# Design review: a minibinder for an Actinomycetota PD-(D/E)XK protein

The target was a PD-(D/E)XK endonuclease-like domain-containing protein from Actinomycetota.

Target sequence: MTLKFNAKTHRYWLDSKPIPGVTTLLGKGLPKPALPYWAAKSVAEYVADNPDGVEAFRSTGRGPMVAALKEIPWQKRDEAAVRGTDVHALAEELVHGRPVEVPEHLAGHVEGYSRWLDTFAVEPVLTERPVASRQWWYAGTFDLIARIDGETWGLDVKTSKAVYGETALQIAAYMTAEFYQDHDGAEVPLPEVQRMGVIHVTDYGTQMYPLGDRAVIDKAAATFRHVAYIAKQTDWIKGLRDLVAVLLEPPRGHAESTRRLVWAEWGLWRGHAADRSRRAHSAQSGIV

Starting binder sequence: MTKPRLFLIRSAAGRWWYAGVAAQDGDTARVAVRAKGEPEERTFEMPASDSLIESSLRFIDSLE

Predicted complex (target, then binder):
Amino acid sequence: MTLKFNAKTHRYWLDSKPIPGVTTLLGKGLPKPALPYWAAKSVAEYVADNPDGVEAFRSTGRGPMVAALKEIPWQKRDEAAVRGTDVHALAEELVHGRPVEVPEHLAGHVEGYSRWLDTFAVEPVLTERPVASRQWWYAGTFDLIARIDGETWGLDVKTSKAVYGETALQIAAYMTAEFYQDHDGAEVPLPEVQRMGVIHVTDYGTQMYPLGDRAVIDKAAATFRHVAYIAKQTDWIKGLRDLVAVLLEPPRGHAESTRRLVWAEWGLWRGHAADRSRRAHSAQSGIV
Amino acid sequence: MTKPRLFLIRSAAGRWWYAGVAAQDGDTARVAVRAKGEPEERTFEMPASDSLIESSLRFIDSLE
Repeated sequence: MTLKFNAKTHRYWLDSKPIPGVTTLLGKGLPKPALPYWAAKSVAEYVADNPDGVEAFRSTGRGPMVAALKEIPWQKRDEAAVRGTDVHALAEELVHGRPVEVPEHLAGHVEGYSRWLDTFAVEPVLTERPVASRQWWYAGTFDLIARIDGETWGLDVKTSKAVYGETALQIAAYMTAEFYQDHDGAEVPLPEVQRMGVIHVTDYGTQMYPLGDRAVIDKAAATFRHVAYIAKQTDWIKGLRDLVAVLLEPPRGHAESTRRLVWAEWGLWRGHAADRSRRAHSAQSGIV
Repeated sequence: MTKPRLFLIRSAAGRWWYAGVAAQDGDTARVAVRAKGEPEERTFEMPASDSLIESSLRFIDSLE
């Protein structure tokens, strides 16, 4: 049984079972209260700044217009994600001293990262290896473990405009995993990492941001495990909602009377788990 | 004419060099190399069918 990663689907398998990725667990379990605001603001700014573009969408009909406007925030995210993937691939080649073709749009990134490697005499220990924990049931792939100035660092390559504290949870999860998988498929214990940081690679330069020492790594790893626990409850939580949804059966053809009946019976049943269990298998629909 | 292709390669001495085809005349390519951070460009010729990277590293090794 080996750890397997499907790059096309971004899915990990361990011992022939699906195992969740670190970034998936962070996305599900760590609240991002600014994200809905950011998405709404992106659409509002587009509408405010592009009246002719909005009217062009409107001329295609309501459905196509809604679809087009909904995609405005994600177009920005998609472009950043592609650039990040390209930079990670170049960074792995460069840190091993391998030749790279310099894409015109990434010339600054390549120049800055190769300068950073030389300035700090970065010695790669491991790059781009899958890791897993059977105890905490997660997998991932770290970017770089390197020696810098006599210390072993766990490092993540970032190209985004901002560096977020959740990256510390990501790196710590990788660095405290039980093993990495070598190129032969063997499970090998991770080297002990003393520090963690982010390598921020931009078109105007590369900078390393230290995120902490071993004490911070251990605290961030413990924090990640709680976030991962919450993330894994999604299906159980959804099951609770579905149980409530089947608690009452609506009268046929009368959505408004069905709503009134539901509220009356809801009060009678809140104290009884067995009642929720008995009604979990009924399908219901309601129309406002 | 195709878009110029530029490579960043690491010499045996551990130095980074930019390398790219400066011109091609039939079966012969003229290659330019420049050590990162230095203004001086050096050129050599190679068969157009040869590896740019391997030929550039051999030429750079002869300079270093």

All structures and effects described here were computed, and none was measured by experiment.

## 1. F7K+I9F+R10Y

With F7K+I9F+R10Y, computed binding went down sharply from the starting design, which remained the parent sequence. In the binder's first strand, Phe7 had rested against target Glu101 and Ile9 against target Pro99, while Arg10 had touched target Gly97 and formed a salt bridge with target Asp118. The mutant could not be placed reliably. Tyrosine cannot supply that salt bridge, although either other substitution may also have hurt.

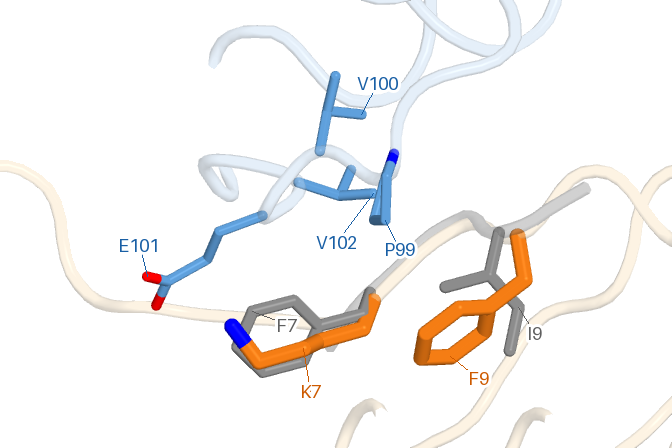
F7K and I9F overlaid on the parent pose, with old side chains in gray, new ones in orange and target Pro99 to Val102 in blue. These views use one predicted model apiece and draw its polar contacts as dashes; some don't hold up in repeat predictions, and the text doesn't count them.

## 2. L6M+F7Y+L52P

Computed binding went up with L6M+F7Y+L52P, which became the parent sequence. Binder Met6 kept leucine's backbone hydrogen bond and packing with target Val102, and binder Tyr7 lay against target Glu101 as phenylalanine had. Position 52, in the binder's helix, made no lasting contact before or after. Binder Leu8 newly reached target Leu94, a hydrophobic contact that may have helped, but no single substitution could be credited.

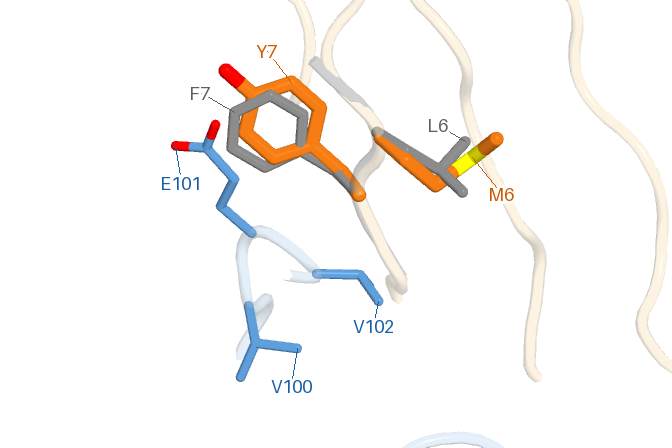
L6M and F7Y beside target Val100, Glu101 and Val102.

## 3. M6H+Y7F+A23V

M6H+Y7F+A23V brought computed binding down. Binder His6 retained the backbone hydrogen bond to target Val102 but lost methionine's packing there, perhaps because a polar ring suits valine poorly. Binder Phe7 still met target Glu101, and position 23 stayed out of the interface. Elsewhere, binder Leu8 lost target Leu94, and binder Trp16 no longer rested on target Ser114.

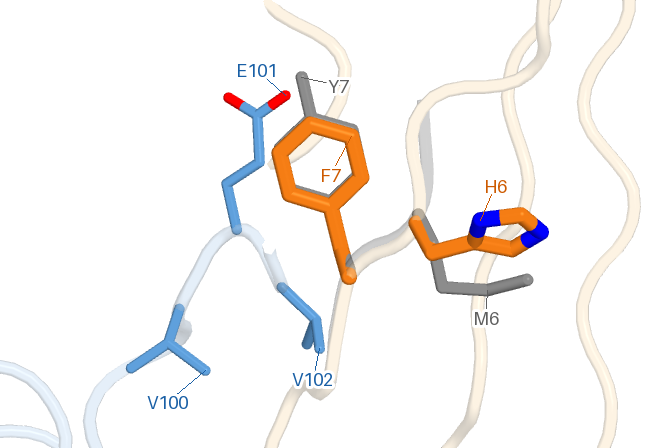
M6H and Y7F with target Val100, Glu101 and Val102.

## 4. R5M+L8K+K36Q

For R5M+L8K+K36Q, computed binding went far down, and no dependable complex emerged. Binder Arg5 had only grazed target Glu101, whereas binder Lys36 had formed a salt bridge with target Glu111 and hydrogen bonds to its backbone and to target Ser114. Binder Leu8 had sat against target Leu94 and Val110, its backbone hydrogen-bonded to that of target Val100. Placing a charged lysine among those hydrophobic side chains was a plausible cause.

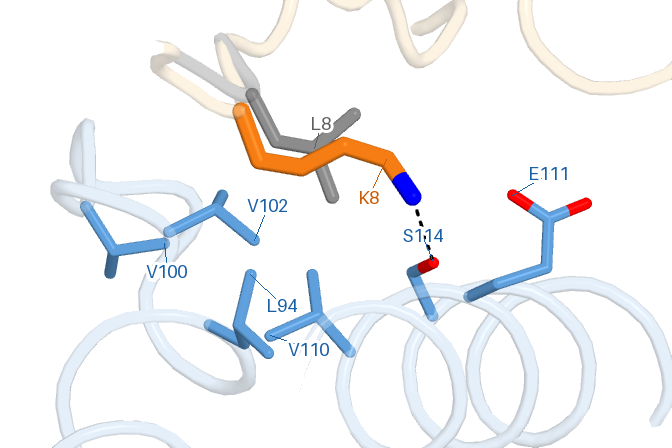
L8K among target Leu94, Val100, Val102 and Val110.

## 5. R5H+Y7R+R10Q

The mutant R5H+Y7R+R10Q sent computed binding steeply down. Its position on the target was uncertain, leaving only the old contacts to reason from. Neutral glutamine could not reproduce the charge pairing of binder Arg10 with target Asp118. Binder position 7 also lost the ring that had covered target Glu101, and offering that glutamate a positive partner evidently did not rescue the combination.

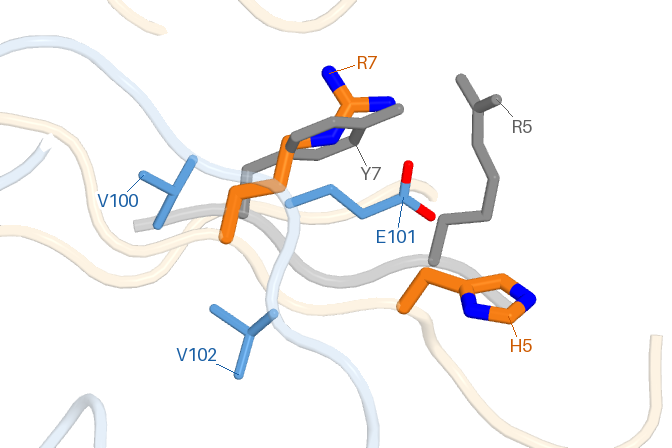
Y7R and R5H superimposed on the parent pose, near target Val100, Glu101 and Val102.

## 6. R5H+L8V+K36T

Computed binding dropped a long way with R5H+L8V+K36T, and the model found no convincing placement. Valine kept binder position 8 hydrophobic, but may have been too short to reach target Leu94 and Val110. Threonine at binder position 36 lacked the length and charge with which lysine had engaged target Glu111. These possible costs could not be separated.

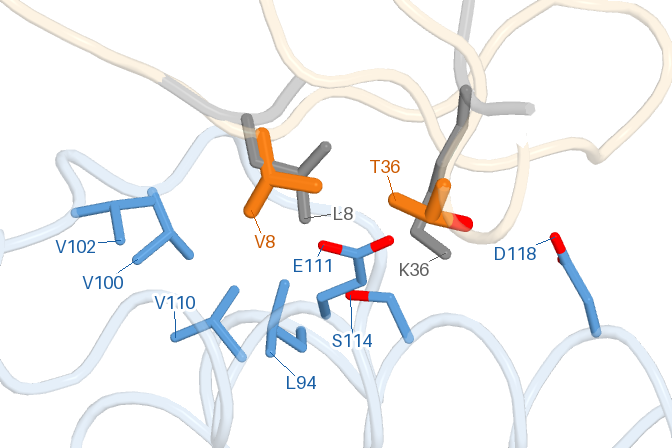
L8V and K36T with target Leu94, Val110, Glu111 and Ser114.

## 7. R10E+Y18F+K36Q

R10E+Y18F+K36Q took computed binding far down and left the complex unresolved. Each substitution altered a partner of a target carboxylate. Binder position 10 now carried the same charge as target Asp118, binder Phe18 lacked the hydroxyl for hydrogen bonding to target Glu111, and binder Gln36 could not form lysine's salt bridge. A poorer match to this acidic helix was the likely explanation.

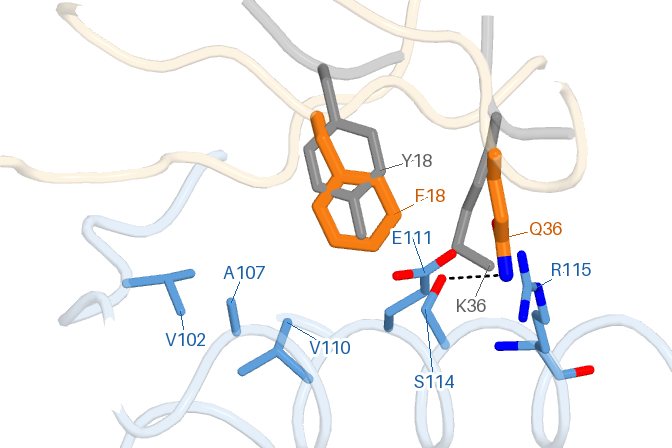
K36Q and Y18F near target Val110, Glu111, Ser114 and Arg115.

## 8. R5F+Y7F+K36Q

Computed binding held about level with R5F+Y7F+K36Q, so the parent sequence was kept. Binder Phe5 made no persistent contact, while Phe7 touched target Val100 as well as Glu101. Binder Gln36 gave up the salt bridge but hydrogen-bonded to target Glu111 and Ser114 and leaned on target Glu111 and Arg115. Binder Trp16 gained a hydrogen bond to the backbone of target Ser114. This tolerance suggested that K36Q was not the main problem in mutants 4 and 7.

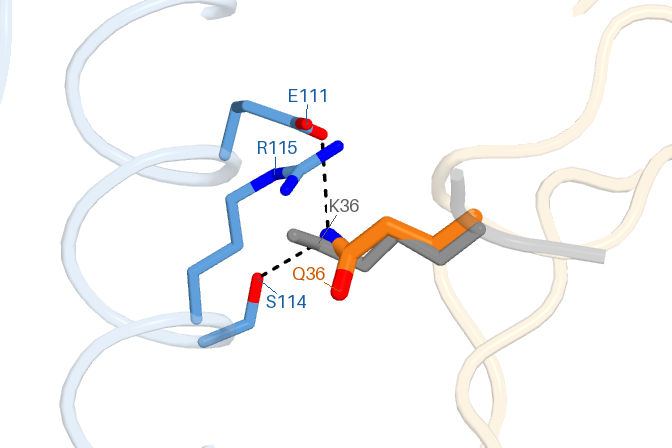
K36Q beside target Glu111, Ser114 and Arg115.

## 9. Y7A+L8Y+K36N

After Y7A+L8Y+K36N, computed binding went down heavily, with no trustworthy binding mode. Alanine removed the binder ring that had lain on target Glu101, and asparagine offered less reach than lysine toward target Glu111. Tyrosine at binder position 8 was possibly too large and polar for the space beside target Leu94 and Val110.

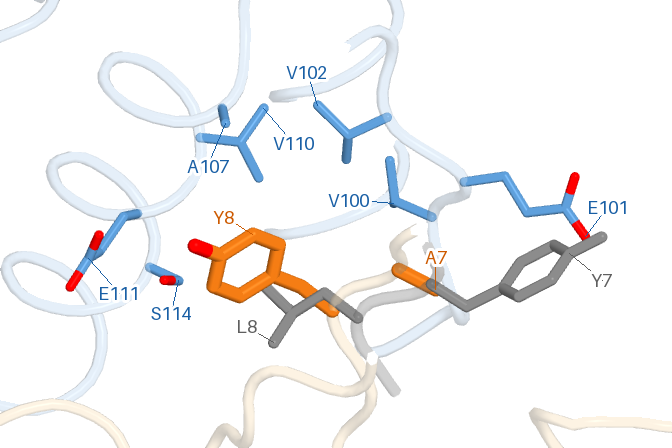
L8Y and Y7A with target Val100, Glu101, Val102 and Val110.

## 10. M6V+L8T+K36Y

A large fall in computed binding followed M6V+L8T+K36Y. The new contacts could not be established. Threonine put a small, polar group where binder Leu8 had met hydrophobic target residues, which probably cost packing. The shorter binder Val6, opposite target Val102, and the bulky Tyr36, opposite target Glu111, may have added to the loss.

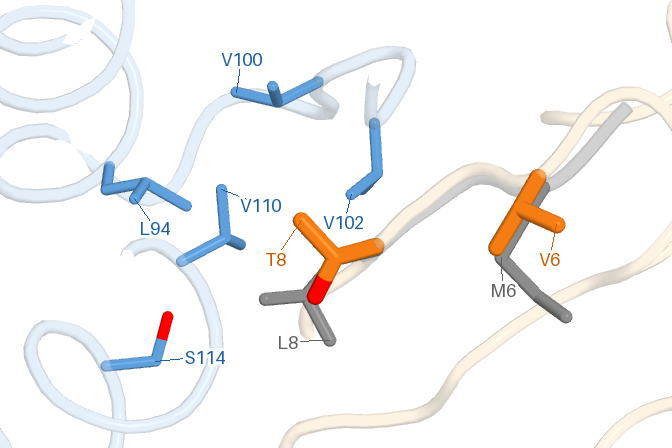
L8T and M6V near target Leu94, Val100, Val102 and Val110.

## 11. Y7M+L8M+R10K

With Y7M+L8M+R10K, computed binding went far down and the binder had no well-defined position. Binder residue 8 was still hydrophobic and residue 10 still positive, so shape may have mattered too: leucine's branch against target Leu94 and Val110, or arginine's broad guanidinium group against target Asp118. Losing the ring at binder position 7 was another candidate.

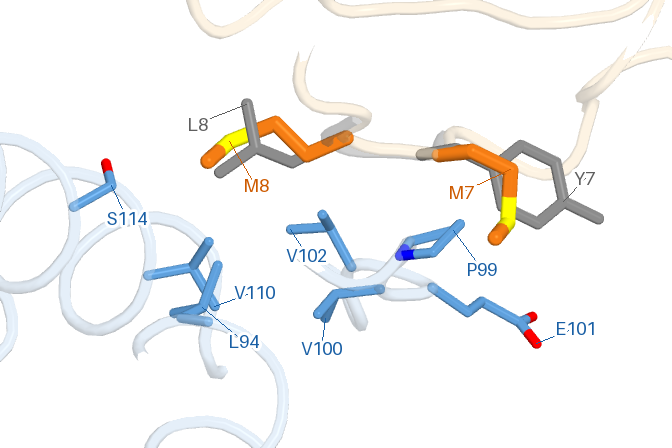
L8M and Y7M alongside target Leu94, Val100, Glu101 and Val110.

## 12. M6H+Y7F+I53L

Computed binding went down markedly for M6H+Y7F+I53L. Binder His6 again kept only the backbone hydrogen bond to target Val102, while Phe7 stayed on target Glu101 and Leu53, like isoleucine, on target Pro99. The fall exceeded that of mutant 3, which carried A23V instead of I53L. That hinted at a preference for isoleucine, though the contacts did not explain the gap.

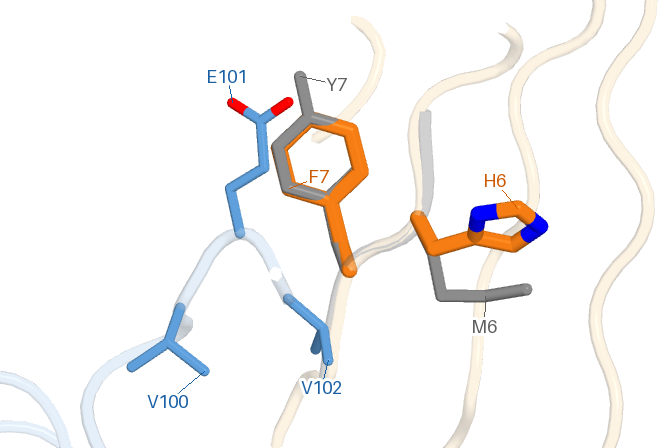
M6H and Y7F opposite target Val100, Glu101 and Val102.

## 13. D25E+K36Q+P52L

D25E+K36Q+P52L moved computed binding up and became the parent sequence. Binder Gln36 again traded lysine's salt bridge for neutral hydrogen bonding with target Glu111 and Ser114, and it touched target Arg115. An amide may suit a site flanked by both charges, although mutant 8 had shown no net gain with it. Neither binder Glu25 nor the restored Leu52 held a target contact.

Binder Tyr7 gained packing with target Val100 and Tyr18 with target Val102. However, binder Leu8 lost target Leu94, and Trp16 lost its hydrogen bond to target Asp118, so the source of the improvement remained unclear.

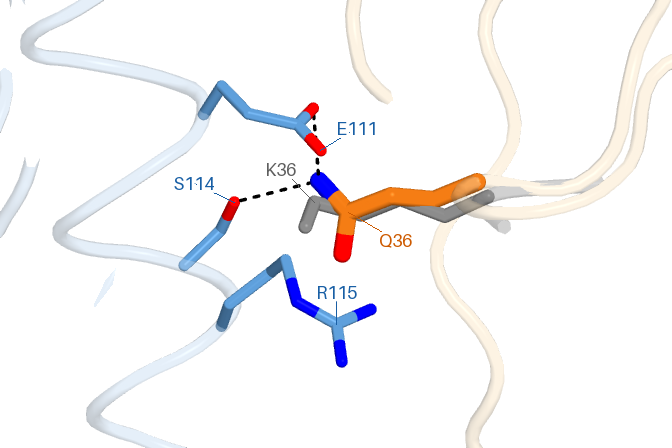
K36Q with target Glu111, Ser114 and Arg115.

## 14. Y7F+P47S+S51D

Computed binding went up with Y7F+P47S+S51D, and all three substitutions entered the parent sequence. Binder Phe7 covered target Val100 and Glu101 just as tyrosine had, suggesting that the hydroxyl was dispensable. Binder positions 47 and 51, in the fourth strand and a loop, did not engage the target in either form. The contacts offered no explanation for the gain.

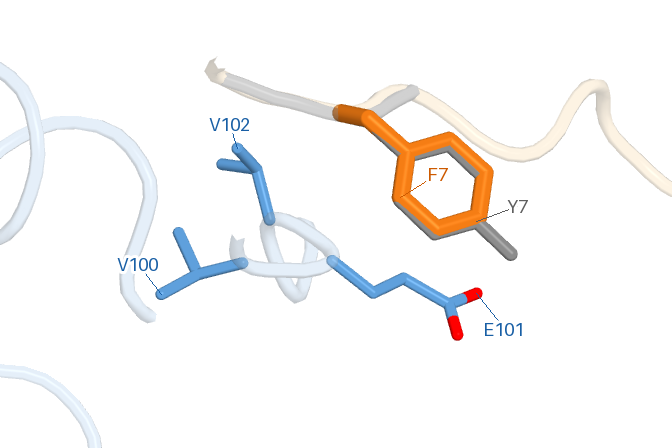
Y7F next to target Val100, Glu101 and Val102.

## 15. M6L+I9V+Q36R

For M6L+I9V+Q36R, computed binding went down. Binder Leu6 added packing with target Val102, but the smaller Val9 only brushed target Pro99. Binder Arg36 formed a salt bridge with target Asp118, yet lost glutamine's hydrogen bond to target Glu111 and brought positive charge close to target Arg115.

Binder Lys3 also lost its salt bridge to target Glu104, Phe7 lost target Val100, and Trp16 switched its hydrogen bond from the target's Ser114 backbone to Asp118. Repulsion and lost contacts plausibly outweighed the additions.

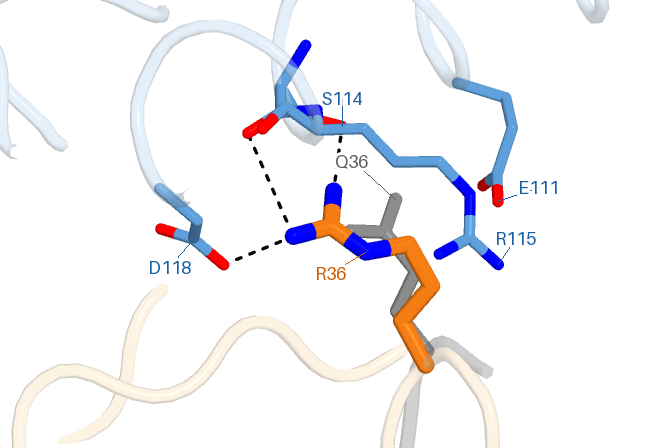
Q36R among target Glu111, Ser114, Arg115 and Asp118.

## 16. R5Y+I9Y+Y18K

R5Y+I9Y+Y18K drove computed binding far down, without a reliable structure for the complex. In this parent sequence, binder Arg5 had formed a salt bridge with target Glu101, which tyrosine could not preserve. A ring at binder position 9 may have crowded target Pro99. Lysine at binder position 18, despite complementing the charge of target Glu111, may have been a poor replacement for tyrosine's rigidly held hydroxyl.

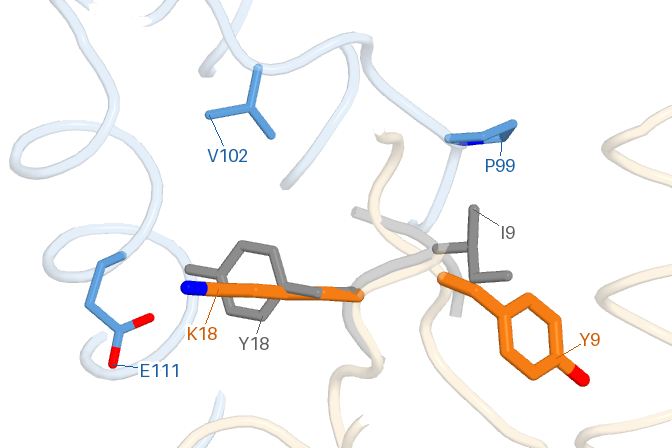
Y18K and I9Y overlaid on the parent pose, with target Pro99, Val102 and Glu111.

## The best design

Mutant 14 was best overall, with a confidently modelled interface and computed binding far above the start. Because positions 7 and 52 had reverted, its net substitutions were L6M+D25E+K36Q+P47S+S51D.

Final binder sequence: MTKPRMFLIRSAAGRWWYAGVAAQEGDTARVAVRAQGEPEERTFEMSASDDLIESSLRFIDSLE

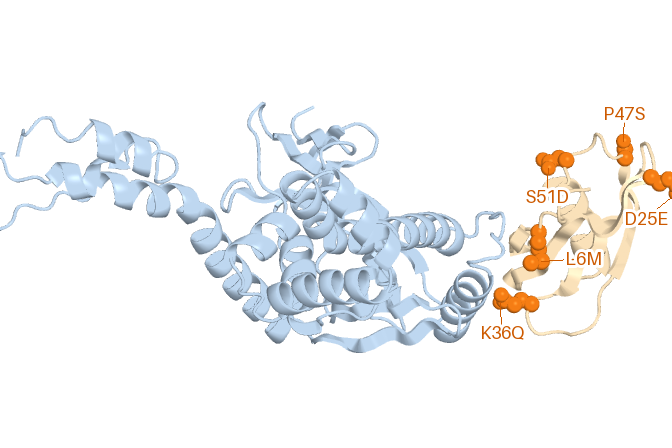
The whole final complex, with the target in pale blue, the binder in pale orange and side chains that differ from the start as orange spheres.

## What this target wants from a binder

The predictions favored backbone pairing of binder positions 6 and 8 with target Val102 and Val100. The preferred binder side chains were methionine or leucine at 6, phenylalanine or tyrosine at 7, leucine at 8 against target Val110, and isoleucine at 9 and 53 against target Pro99. Binder Trp16, never varied, covered target Leu94, Gly97 and Ser114.

Around this core, binder Lys3, Arg5 and Arg10 paired with target Glu104, Glu101 and Asp118, respectively, although Arg5 was replaceable in one mutant. Hydrogen bonds to target Glu111 came from binder Tyr18 and Gln36, with lysine also workable at 36.

The predictions argued most consistently against replacing binder Leu8 or Arg10, even conservatively. They also disfavored mutants with histidine at 6, no ring at 7, a larger or smaller residue at 9, a replacement for Tyr18, arginine at 36 or leucine at 53. Every mutant combined three substitutions, so each of these preferences remained an inference.